How does a protein hold on to a strip of exposed leucines and isoleucines bordered by mostly acidic side chains? Greasy surface gains from being covered, but charges give up water reluctantly unless they find a partner. That is the problem posed by this site on the acyl carrier protein of Nitrosomonas marina.

The target sequence: MSANKVVKGILSEKLGVDRRSIRMESRIGDDLGADSLKYLEIIIALESGLDIRIEDADAEKVVTVRDLLDVVRNEVDLKRQAKAA

Our starting binder, a 78-residue minibinder of two helices: SEEEELLEELEELEERIEELEEEFREVVEAEKEAAEEGGSPGPSPEAAHRERERELFREILELHREKREVKRRLRALR

Structure prediction before any mutation:
Amino acid sequence: MSANKVVKGILSEKLGVDRRSIRMESRIGDDLGADSLKYLEIIIALESGLDIRIEDADAEKVVTVRDLLDVVRNEVDLKRQAKAA
Amino acid sequence: SEEEELLEELEELEERIEELEEEFREVVEAEKEAAEEGGSPGPSPEAAHRERERELFREILELHREKREVKRRLRALR
């Protein structure tokens, strides 16, 4: 399952939004309605679901869905490279 | 036994997570209430709540990582 599908699925589930309405430029807080508690739940779900570690500094910089997806893809790619080595 | 020690650790982690998540909810609500009453220049109640919120965010996330690792070790004992 692609990182894109996992991220959008978790956003849809935790925030109660239709995944077809989630755009790359959507702001997770302002547009999708995440407060800090929901955002924490999203990060926990992503780390568990993809078995990755999202650095605190990276999580703090996320504003849009694109930002979150970029962080997640990077960690998935690093995990994939480490496994292949 | 190793299994008993891991189950005890899991229980302690779950209790700690619940405690911190409750505090996190309270801090987030206090931040919302302070923002609604307006801020002032200089150090603000919002800034103090955001600092504590950031600390709790990091700690809760780390506890969830530890919980996942304990669960992984329990499965490996099979």
């Amino acid at each position: 399952m692609s990182a894109n599908k996992v991220v959008k699925g978790i956003l849809s589930e935790k925030l109660g939004v239709d995944r077809r309405s989630i755009r790359m430029e959507s702001r997770i807080g302002d547009d999708l309605g995440a407060d800090s508690l929901k955002y924490l739940e999203i990060i926990i779900a992503l780390e568990s679901g993809l078995d990755i570690r999202i650095e605190d500094a990276d999580a703090e910089k996320v504003v849009t869905v694109r930002d979150l997806l970029d962080v997640v893809r990077n960690e998935v790619d690093l995990k994939r490279q480490a496994k292949a080595a | 036994s190793e299994e008993e020690e891991l189950l005890e650790e899991l229980e302690e982690l779950e209790e700690r997570i619940e405690e911190l998540e409750e505090e996190f909810r309270e801090v987030v609500e206090a931040e919302k209430e302070a923002a609604e009453e307006g801020g002032s220049p200089g150090p603000s109640p919002e800034a103090a709540h955001r600092e504590r919120e950031r600390e709790l965010f990091r700690e809760i996330l780390e506890l969830h990582r530890e919980k996942r690792e304990v669960k992984r070790r329990l499965r490996a004992l099979r």

Every structure here is computed, and every effect on binding comes from a model's assessment of the interface, with nothing measured. Each mutant is compared with the baseline, the best design so far. The residues we replace are always the binder's.

## Positions 54 and 60

We begin with lysine in place of Arg54, which forms a salt bridge with target Glu60, and phenylalanine in place of Ile60, which rests on target Leu40. Placed in the baseline, these shift predicted binding very unfavorably. Phe60 still meets target Leu40, but Lys54 has no steady partner, and binder Lys32 loses its bridge to target Asp35. The lost charge pairs may outweigh the packing gained elsewhere.

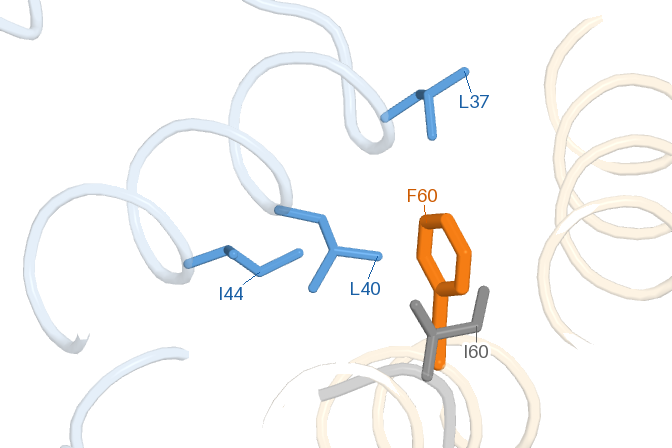
Phenylalanine in place of Ile60 near target Leu37, Leu40 and Ile44, with the old side chain gray, the new one orange and the target's residues blue. Dashes in these pictures mark polar contacts in a single prediction; the text goes by what most predictions agree on, which may be fewer bonds.

## Positions 64 and 68

Next comes tryptophan in place of His64, which touches target Ile44, and leucine in place of Arg68, which lies against target Ser48 and pairs with target Glu47. The resulting binder is predicted to grip far less firmly. Trp64 keeps its contact, but Leu68 cannot pair with an acid, and binder Leu61 loses target Ile44. Perhaps the large ring crowds its neighbor.

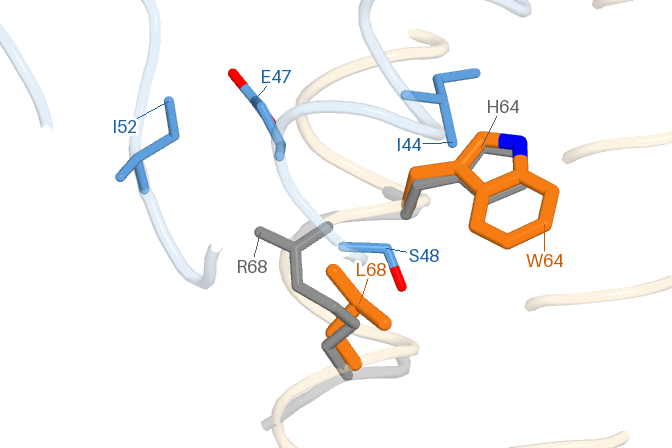
Tryptophan in place of His64 and leucine in place of Arg68, near target Ile44, Glu47 and Ser48.

## Positions 24 and 60

Phe24 covers target Ser36, Leu37 and Leu40, and Ile60 shares that last leucine. The binder is changed by lysine in place of Phe24 and arginine in place of Ile60. What follows for predicted binding is severe impairment. No reliable pose emerges, plausibly because burying two charges against leucines is costly.

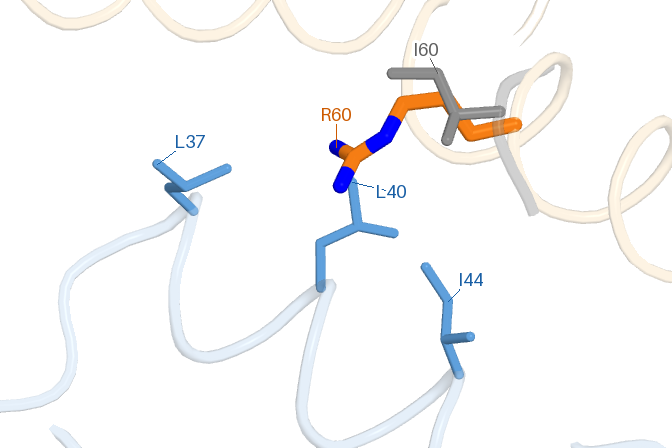
Arginine in place of Ile60, overlaid on the baseline pose near target Leu37, Leu40 and Ile44.

## Positions 21 and 51

Now take threonine in place of Glu21 and isoleucine in place of Glu51, two glutamates with no steady target contact. Together they shift computed binding favorably, and this mutant becomes the baseline. Thr21 only grazes target Leu37, and Ile51 finds no partner, so contacts explain little. Shedding two negative charges may help against an acidic site.

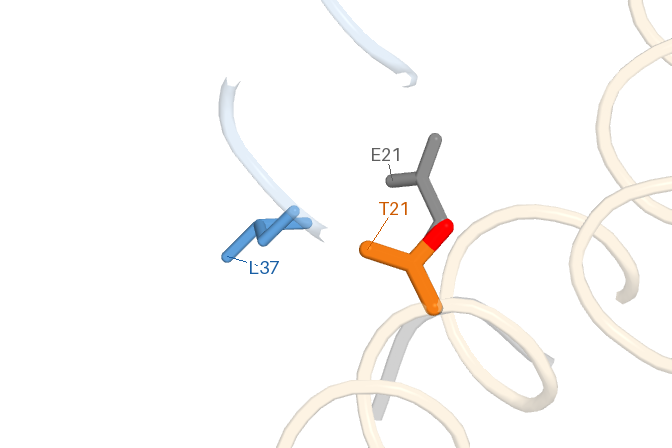
Threonine in place of Glu21, beside target Leu37.

## Positions 57, 62 and 65

Phe57 sits on target Tyr39 and Leu40. Glu62 pairs with target Arg53, while Arg65 lies against that arginine, bridges to target Glu47 and hydrogen-bonds to the backbone of target Ile54. Aspartate in place of both Phe57 and Glu62, with alanine in place of Arg65, yields a much weaker predicted grip. The model cannot settle on a pose, probably because nonpolar cover and a polar network are disrupted together.

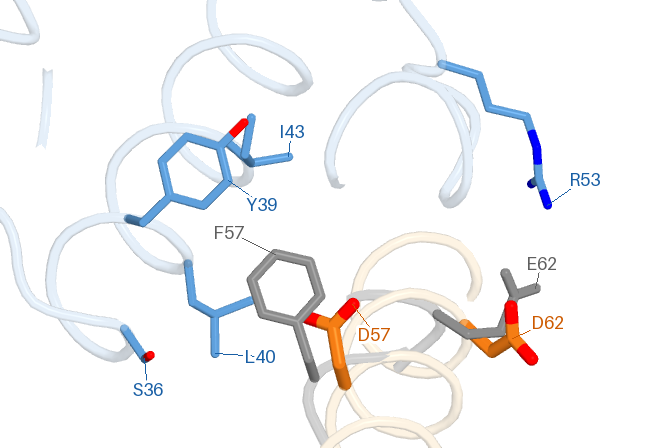
Aspartate in place of Phe57 and Glu62, overlaid on the baseline pose near target Tyr39, Leu40 and Arg53.

## Positions 64 and 68 again

Here we have asparagine in place of His64, on target Ile44, and tyrosine in place of Arg68, which in this baseline lies along target Glu47 and Ser48. The predicted consequence is impairment. Asn64 retains its contact, whereas Tyr68 keeps only target Ser48. Removing a positive charge beside the glutamate is a likely cause.

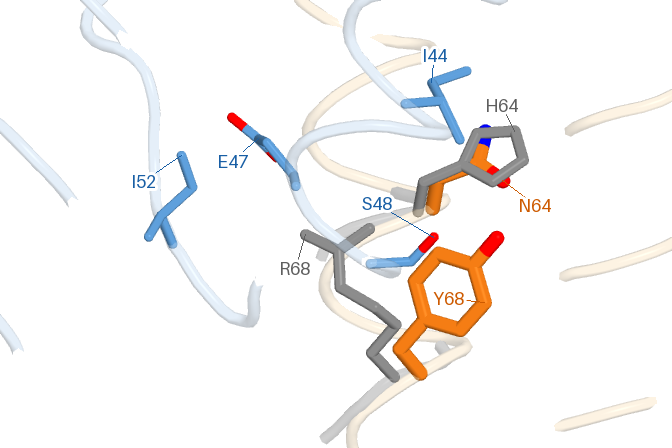
Asparagine in place of His64 and tyrosine in place of Arg68, near target Ile44, Glu47 and Ser48.

## Positions 24 and 64

Consider tryptophan in place of Phe24, over target Ser36, Leu37 and Leu40, and valine in place of His64, against target Ile44. Expected binding shifts sharply for the worse. There is no trustworthy pose to inspect, but tryptophan may be too bulky here, and valine's branching is less comfortable in a helix.

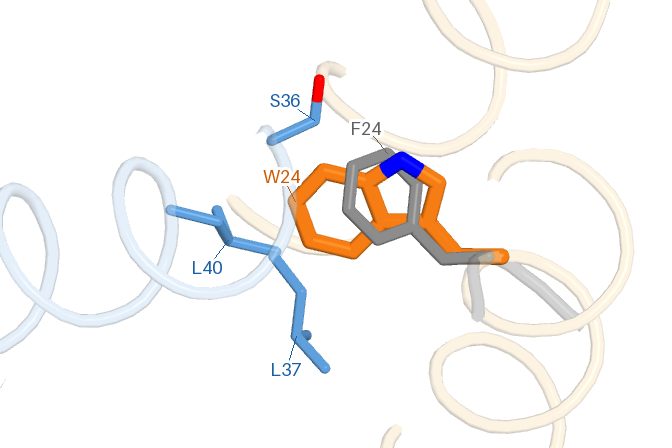
Tryptophan in place of Phe24, overlaid on the baseline pose near target Ser36, Leu37 and Leu40.

## Positions 60, 61 and 62

Ile60 touches target Leu40, Leu61 spans target Ile43, Ile44 and Glu47, and Glu62 pairs with target Arg53. Phenylalanine in place of Ile60, valine in place of Leu61 and aspartate in place of Glu62 yield a binder modelled to hold far less firmly. Its placement is uncertain. The two shortened side chains may fall short of their partners.

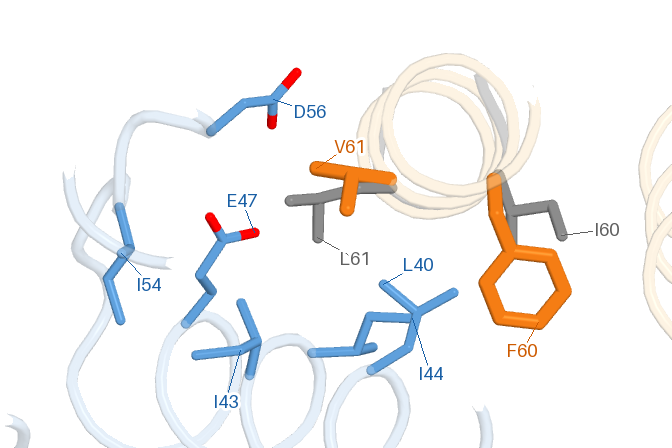
Phenylalanine in place of Ile60 and valine in place of Leu61, near target Leu40, Ile43, Ile44 and Glu47.

## Positions 9 and 25

This mutant has isoleucine in place of Glu9, which has no steady target contact, and lysine in place of Arg25, which leans on target Leu37. There is essentially no net effect on predicted binding, so the baseline stays. Ile9 remains unengaged and Lys25 meets the same leucine, presumably because either long side chain can do that job. Binder Arg58 loses a bridge to target Glu60 without evident cost.

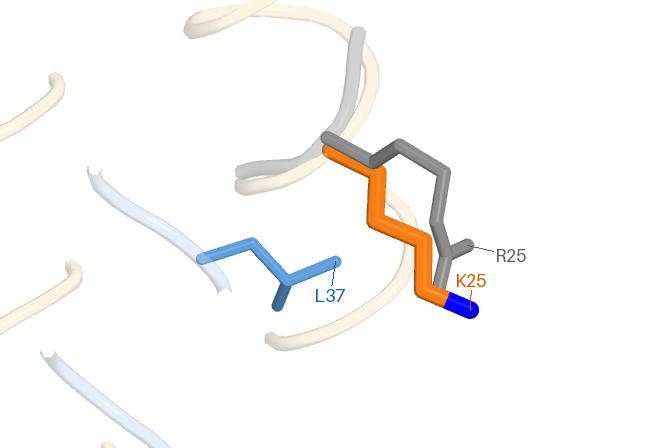
Lysine in place of Arg25, beside target Leu37.

## Positions 57, 58 and 60

Phe57 covers target Tyr39 and Leu40, Arg58 touches target Asp56 and bridges to target Glu60, and Ile60 meets target Leu40. Leucine in place of Phe57, lysine in place of Arg58 and methionine in place of Ile60 shift predicted binding very unfavorably. Leu57 trades target Tyr39 for Ser36, Met60 keeps its partner, and Lys58 disengages. Binder Phe24 also loses target Ser36 and Leu40, suggesting that the central packing is disturbed.

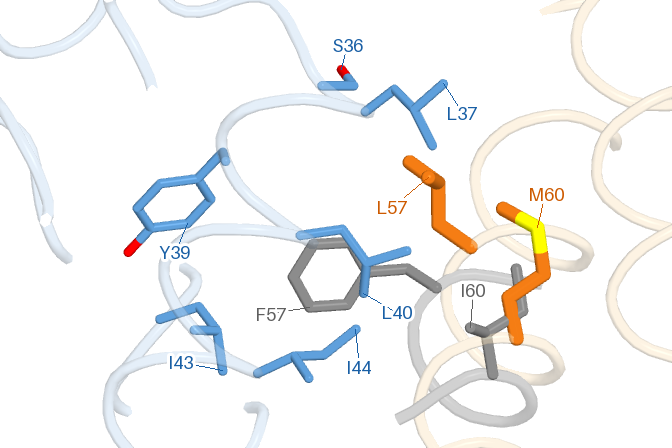
Leucine in place of Phe57 and methionine in place of Ile60, near target Ser36, Tyr39 and Leu40.

## Positions 24 and 60 again

Both of these positions touch target Leu40, and Phe24 also covers target Ser36 and Leu37. Aspartate in place of Phe24 and methionine in place of Ile60 yield a far looser computed grip. Met60 reaches both leucines. Asp24 hydrogen-bonds to target Ser36, but binder Glu53 loses its own bond there. Exchanging one hydrogen bond for another probably cannot pay for a charge against target Leu37.

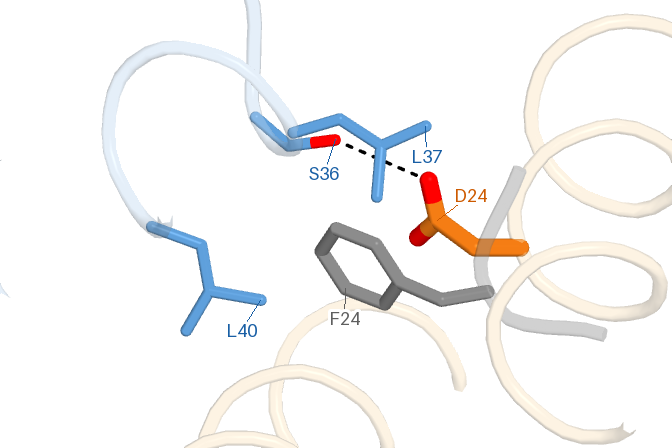
Aspartate in place of Phe24, near target Ser36, Leu37 and Leu40.

## Positions 25, 61 and 62

Arg25 touches target Leu37, Leu61 covers target Ile43, Ile44 and Glu47, and Glu62 pairs with target Arg53. We try tyrosine in place of both Arg25 and Leu61, and glutamine in place of Glu62. Heavy impairment is predicted, with no dependable pose. Tyrosine may overfill the leucine's space, and neutral glutamine cannot form a salt bridge.

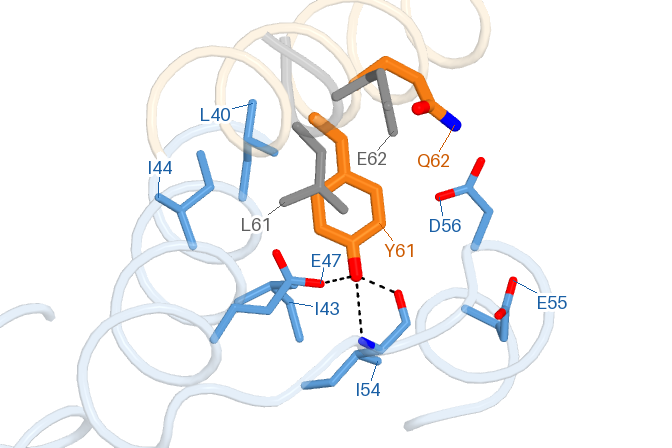
Tyrosine in place of Leu61 and glutamine in place of Glu62, near target Ile43, Ile44 and Glu47.

## Positions 57 and 64

Next is aspartate in place of Phe57, on target Tyr39 and Leu40, and glutamine in place of His64, on target Ile44. Modelled binding shifts strongly in the unfavorable direction, and the complex is left undefined. The likelier culprit is aspartate, which puts a charge where a ring covered nonpolar surface.

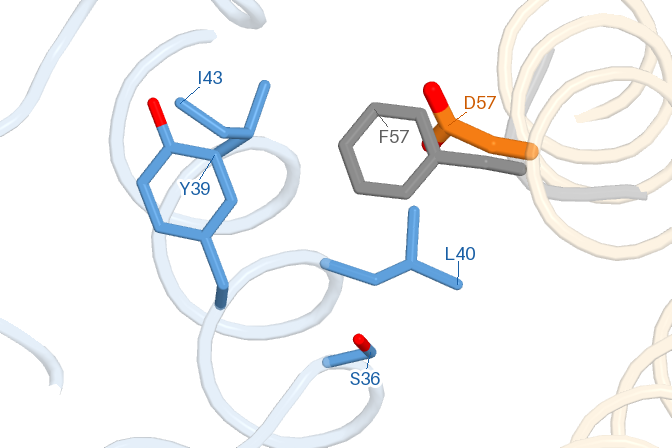
Aspartate in place of Phe57, overlaid on the baseline pose near target Tyr39, Leu40 and Ile43.

## Positions 21, 58 and 61

Thr21 brushes target Leu37, Arg58 engages target Asp56 and Glu60, and Leu61 covers target Ile43, Ile44 and Glu47. Valine in place of Thr21, proline in place of Arg58 and tyrosine in place of Leu61 yield a binder expected to grip much less firmly. No convincing arrangement appears. Proline may distort the helix, adding to any crowding from tyrosine.

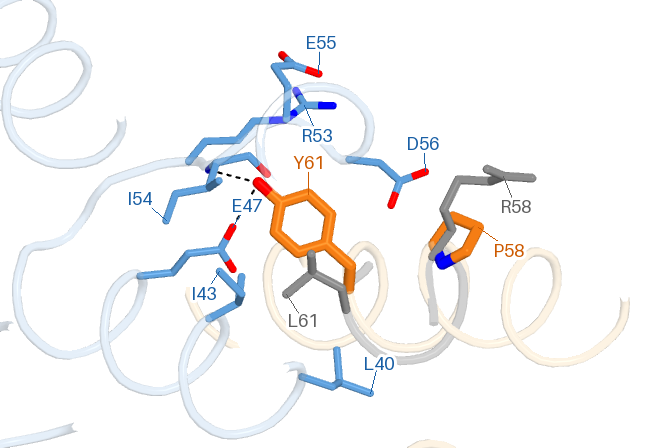
Proline in place of Arg58 and tyrosine in place of Leu61, near target Ile43, Glu47 and Asp56.

## Positions 24, 57 and 64

Phe24 covers target Ser36, Leu37 and Leu40, Phe57 covers target Tyr39 and Leu40, and His64 meets target Ile44. The binder receives methionine in place of Phe24, tyrosine in place of Phe57 and asparagine in place of His64. What follows is predicted enhancement, and all three enter the baseline.

Met24 keeps target Ser36 and Leu37, Tyr57 keeps target Leu40, and Asn64 keeps target Ile44. Binder Val28 now reaches target Asp35, though some other contacts lapse. Flexible methionine may let the helices settle better, but no replacement can take the credit alone. Notice that Asn64 also appeared in a mutant that fared worse.

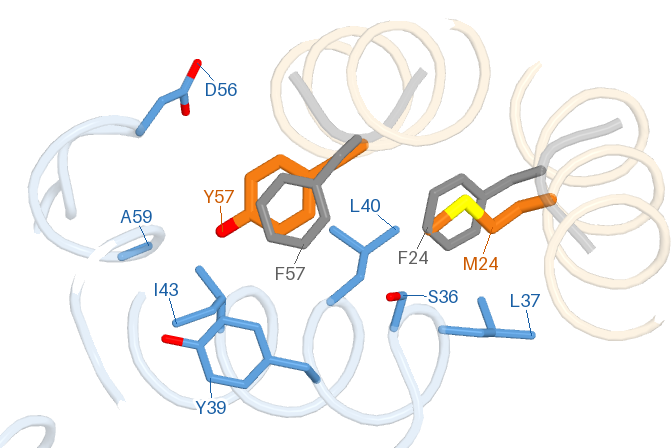
Methionine in place of Phe24 and tyrosine in place of Phe57, near target Ser36, Leu37, Tyr39 and Leu40.

## Positions 24, 53 and 65

Met24 touches target Ser36 and Leu37, Glu53 hydrogen-bonds to that serine, and Arg65 engages target Glu47, Arg53 and Ile54. Tyrosine in place of Met24, aspartate in place of Glu53 and glutamine in place of Arg65 shift predicted binding unfavorably. The pose moves, and Tyr24 adds target Leu40, but Asp53 loses the serine. Gln65 gives up the backbone bond and offers target Glu47 a hydrogen bond instead of a salt bridge. These polar losses probably outweigh the extra packing.

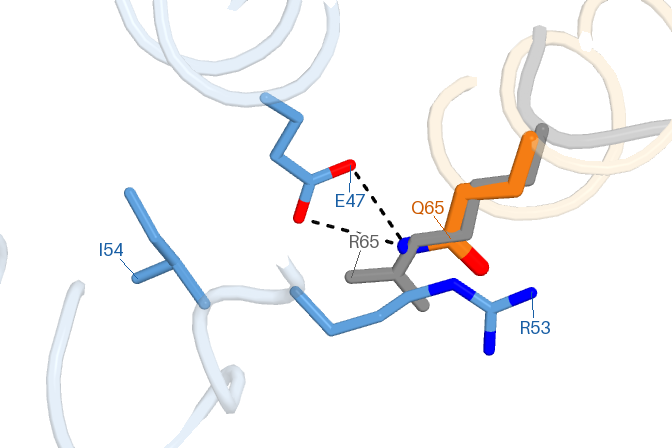
Glutamine in place of Arg65, near target Glu47, Arg53 and Ile54.

## Positions 21, 57 and 64

Thr21 skims target Leu37, Tyr57 rests on target Leu40, and Asn64 meets target Ile44. Aspartate in place of Thr21, phenylalanine in place of Tyr57 and tyrosine in place of Asn64 yield a far weaker predicted hold. Yet Phe57 regains target Tyr39, Tyr64 keeps its partner, and Asp21 loses only a faint touch. Contacts hardly explain this, though the restored negative charge or the bulk at 64 might.

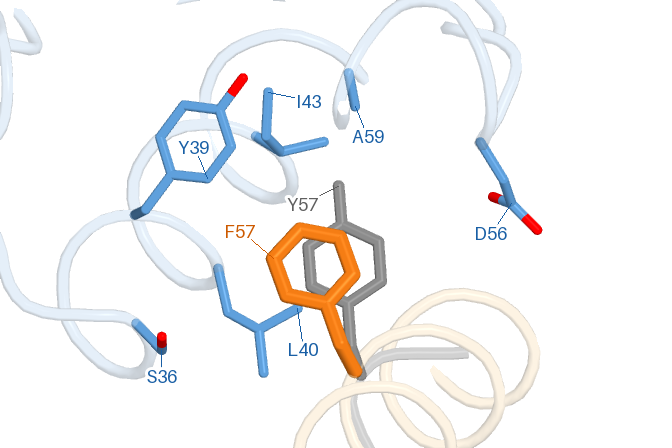
Phenylalanine in place of Tyr57, near target Tyr39, Leu40 and Ile43.

## Positions 24, 53 and 60

Met24 lies on target Ser36 and Leu37, Glu53 bonds to the serine, and Ile60 touches target Leu40. We introduce aspartate in place of Met24, lysine in place of Glu53 and histidine in place of Ile60. Computed binding is severely impaired, and no credible pose remains. Polar groups probably suit the leucines poorly, and lysine cannot accept the serine's hydrogen bond.

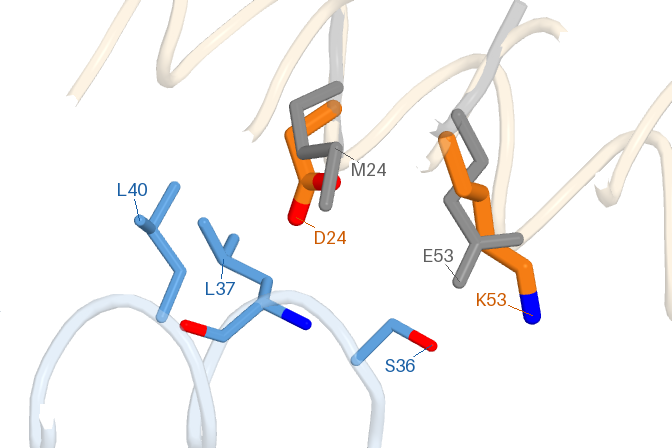
Aspartate in place of Met24 and lysine in place of Glu53, overlaid on the baseline pose near target Ser36, Leu37 and Leu40.

## Positions 40 and 72

Take arginine in place of Ser40, a loop residue with no steady target contact, and lysine in place of Arg72, which pairs with target Asp51. These leave predicted binding about where it was, and the baseline stands. Arg40 finds no partner, while Lys72 preserves the salt bridge, suggesting that either positive side chain serves.

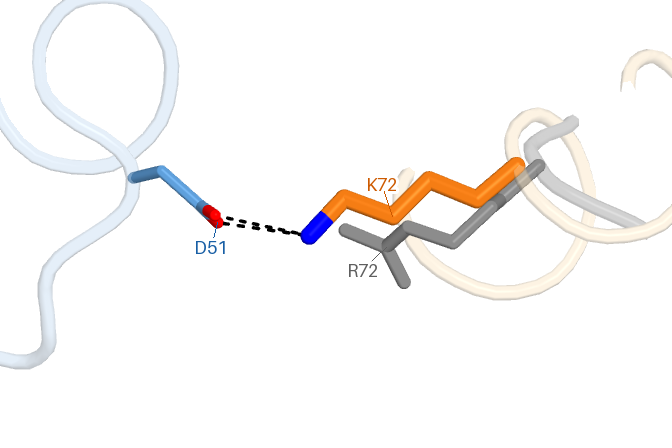
Lysine in place of Arg72, beside target Asp51.

## What this target wants

The best design carries Thr21, Met24, Ile51, Tyr57 and Asn64. It is predicted to bind better than the start, with a confidently modelled interface.

Its sequence: SEEEELLEELEELEERIEELTEEMREVVEAEKEAAEEGGSPGPSPEAAHRIRERELYREILELNREKREVKRRLRALR

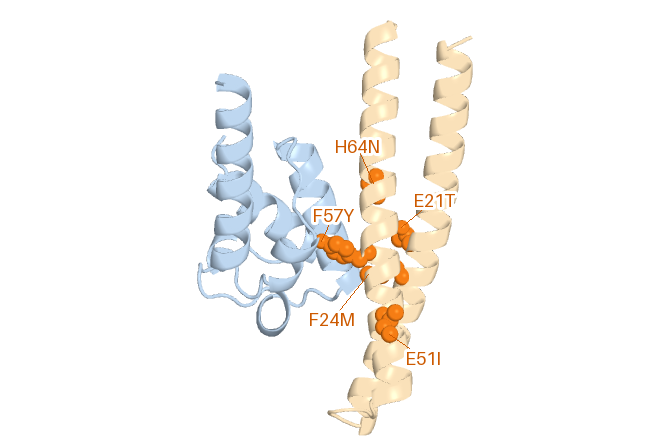
The whole final complex, with the target pale blue, the binder pale orange and side chains that differ from the start as orange spheres.

Because replacements always came in groups, the lessons for single positions are inferences. The predictions favor uncharged, well-fitting cover for target Leu37, Leu40, Ile43 and Ile44: methionine or phenylalanine at binder position 24, tyrosine or phenylalanine at 57, isoleucine at 60, leucine at 61, and modestly sized asparagine or histidine at 64.

Around that strip, they favor long polar side chains. Binder Glu53 bonds to target Ser36, while Lys32, Arg54, Arg65 and Arg68 on the binder meet the target's Asp35, Glu60 and Glu47. Lysine appears as acceptable as arginine at 25 and 72.

The predictions argue against charges at 24, 57 or 60, large rings at 60, 61 or 64, an acid at 21, proline within the contacting helix, and removing the positive charge at 65 or 68.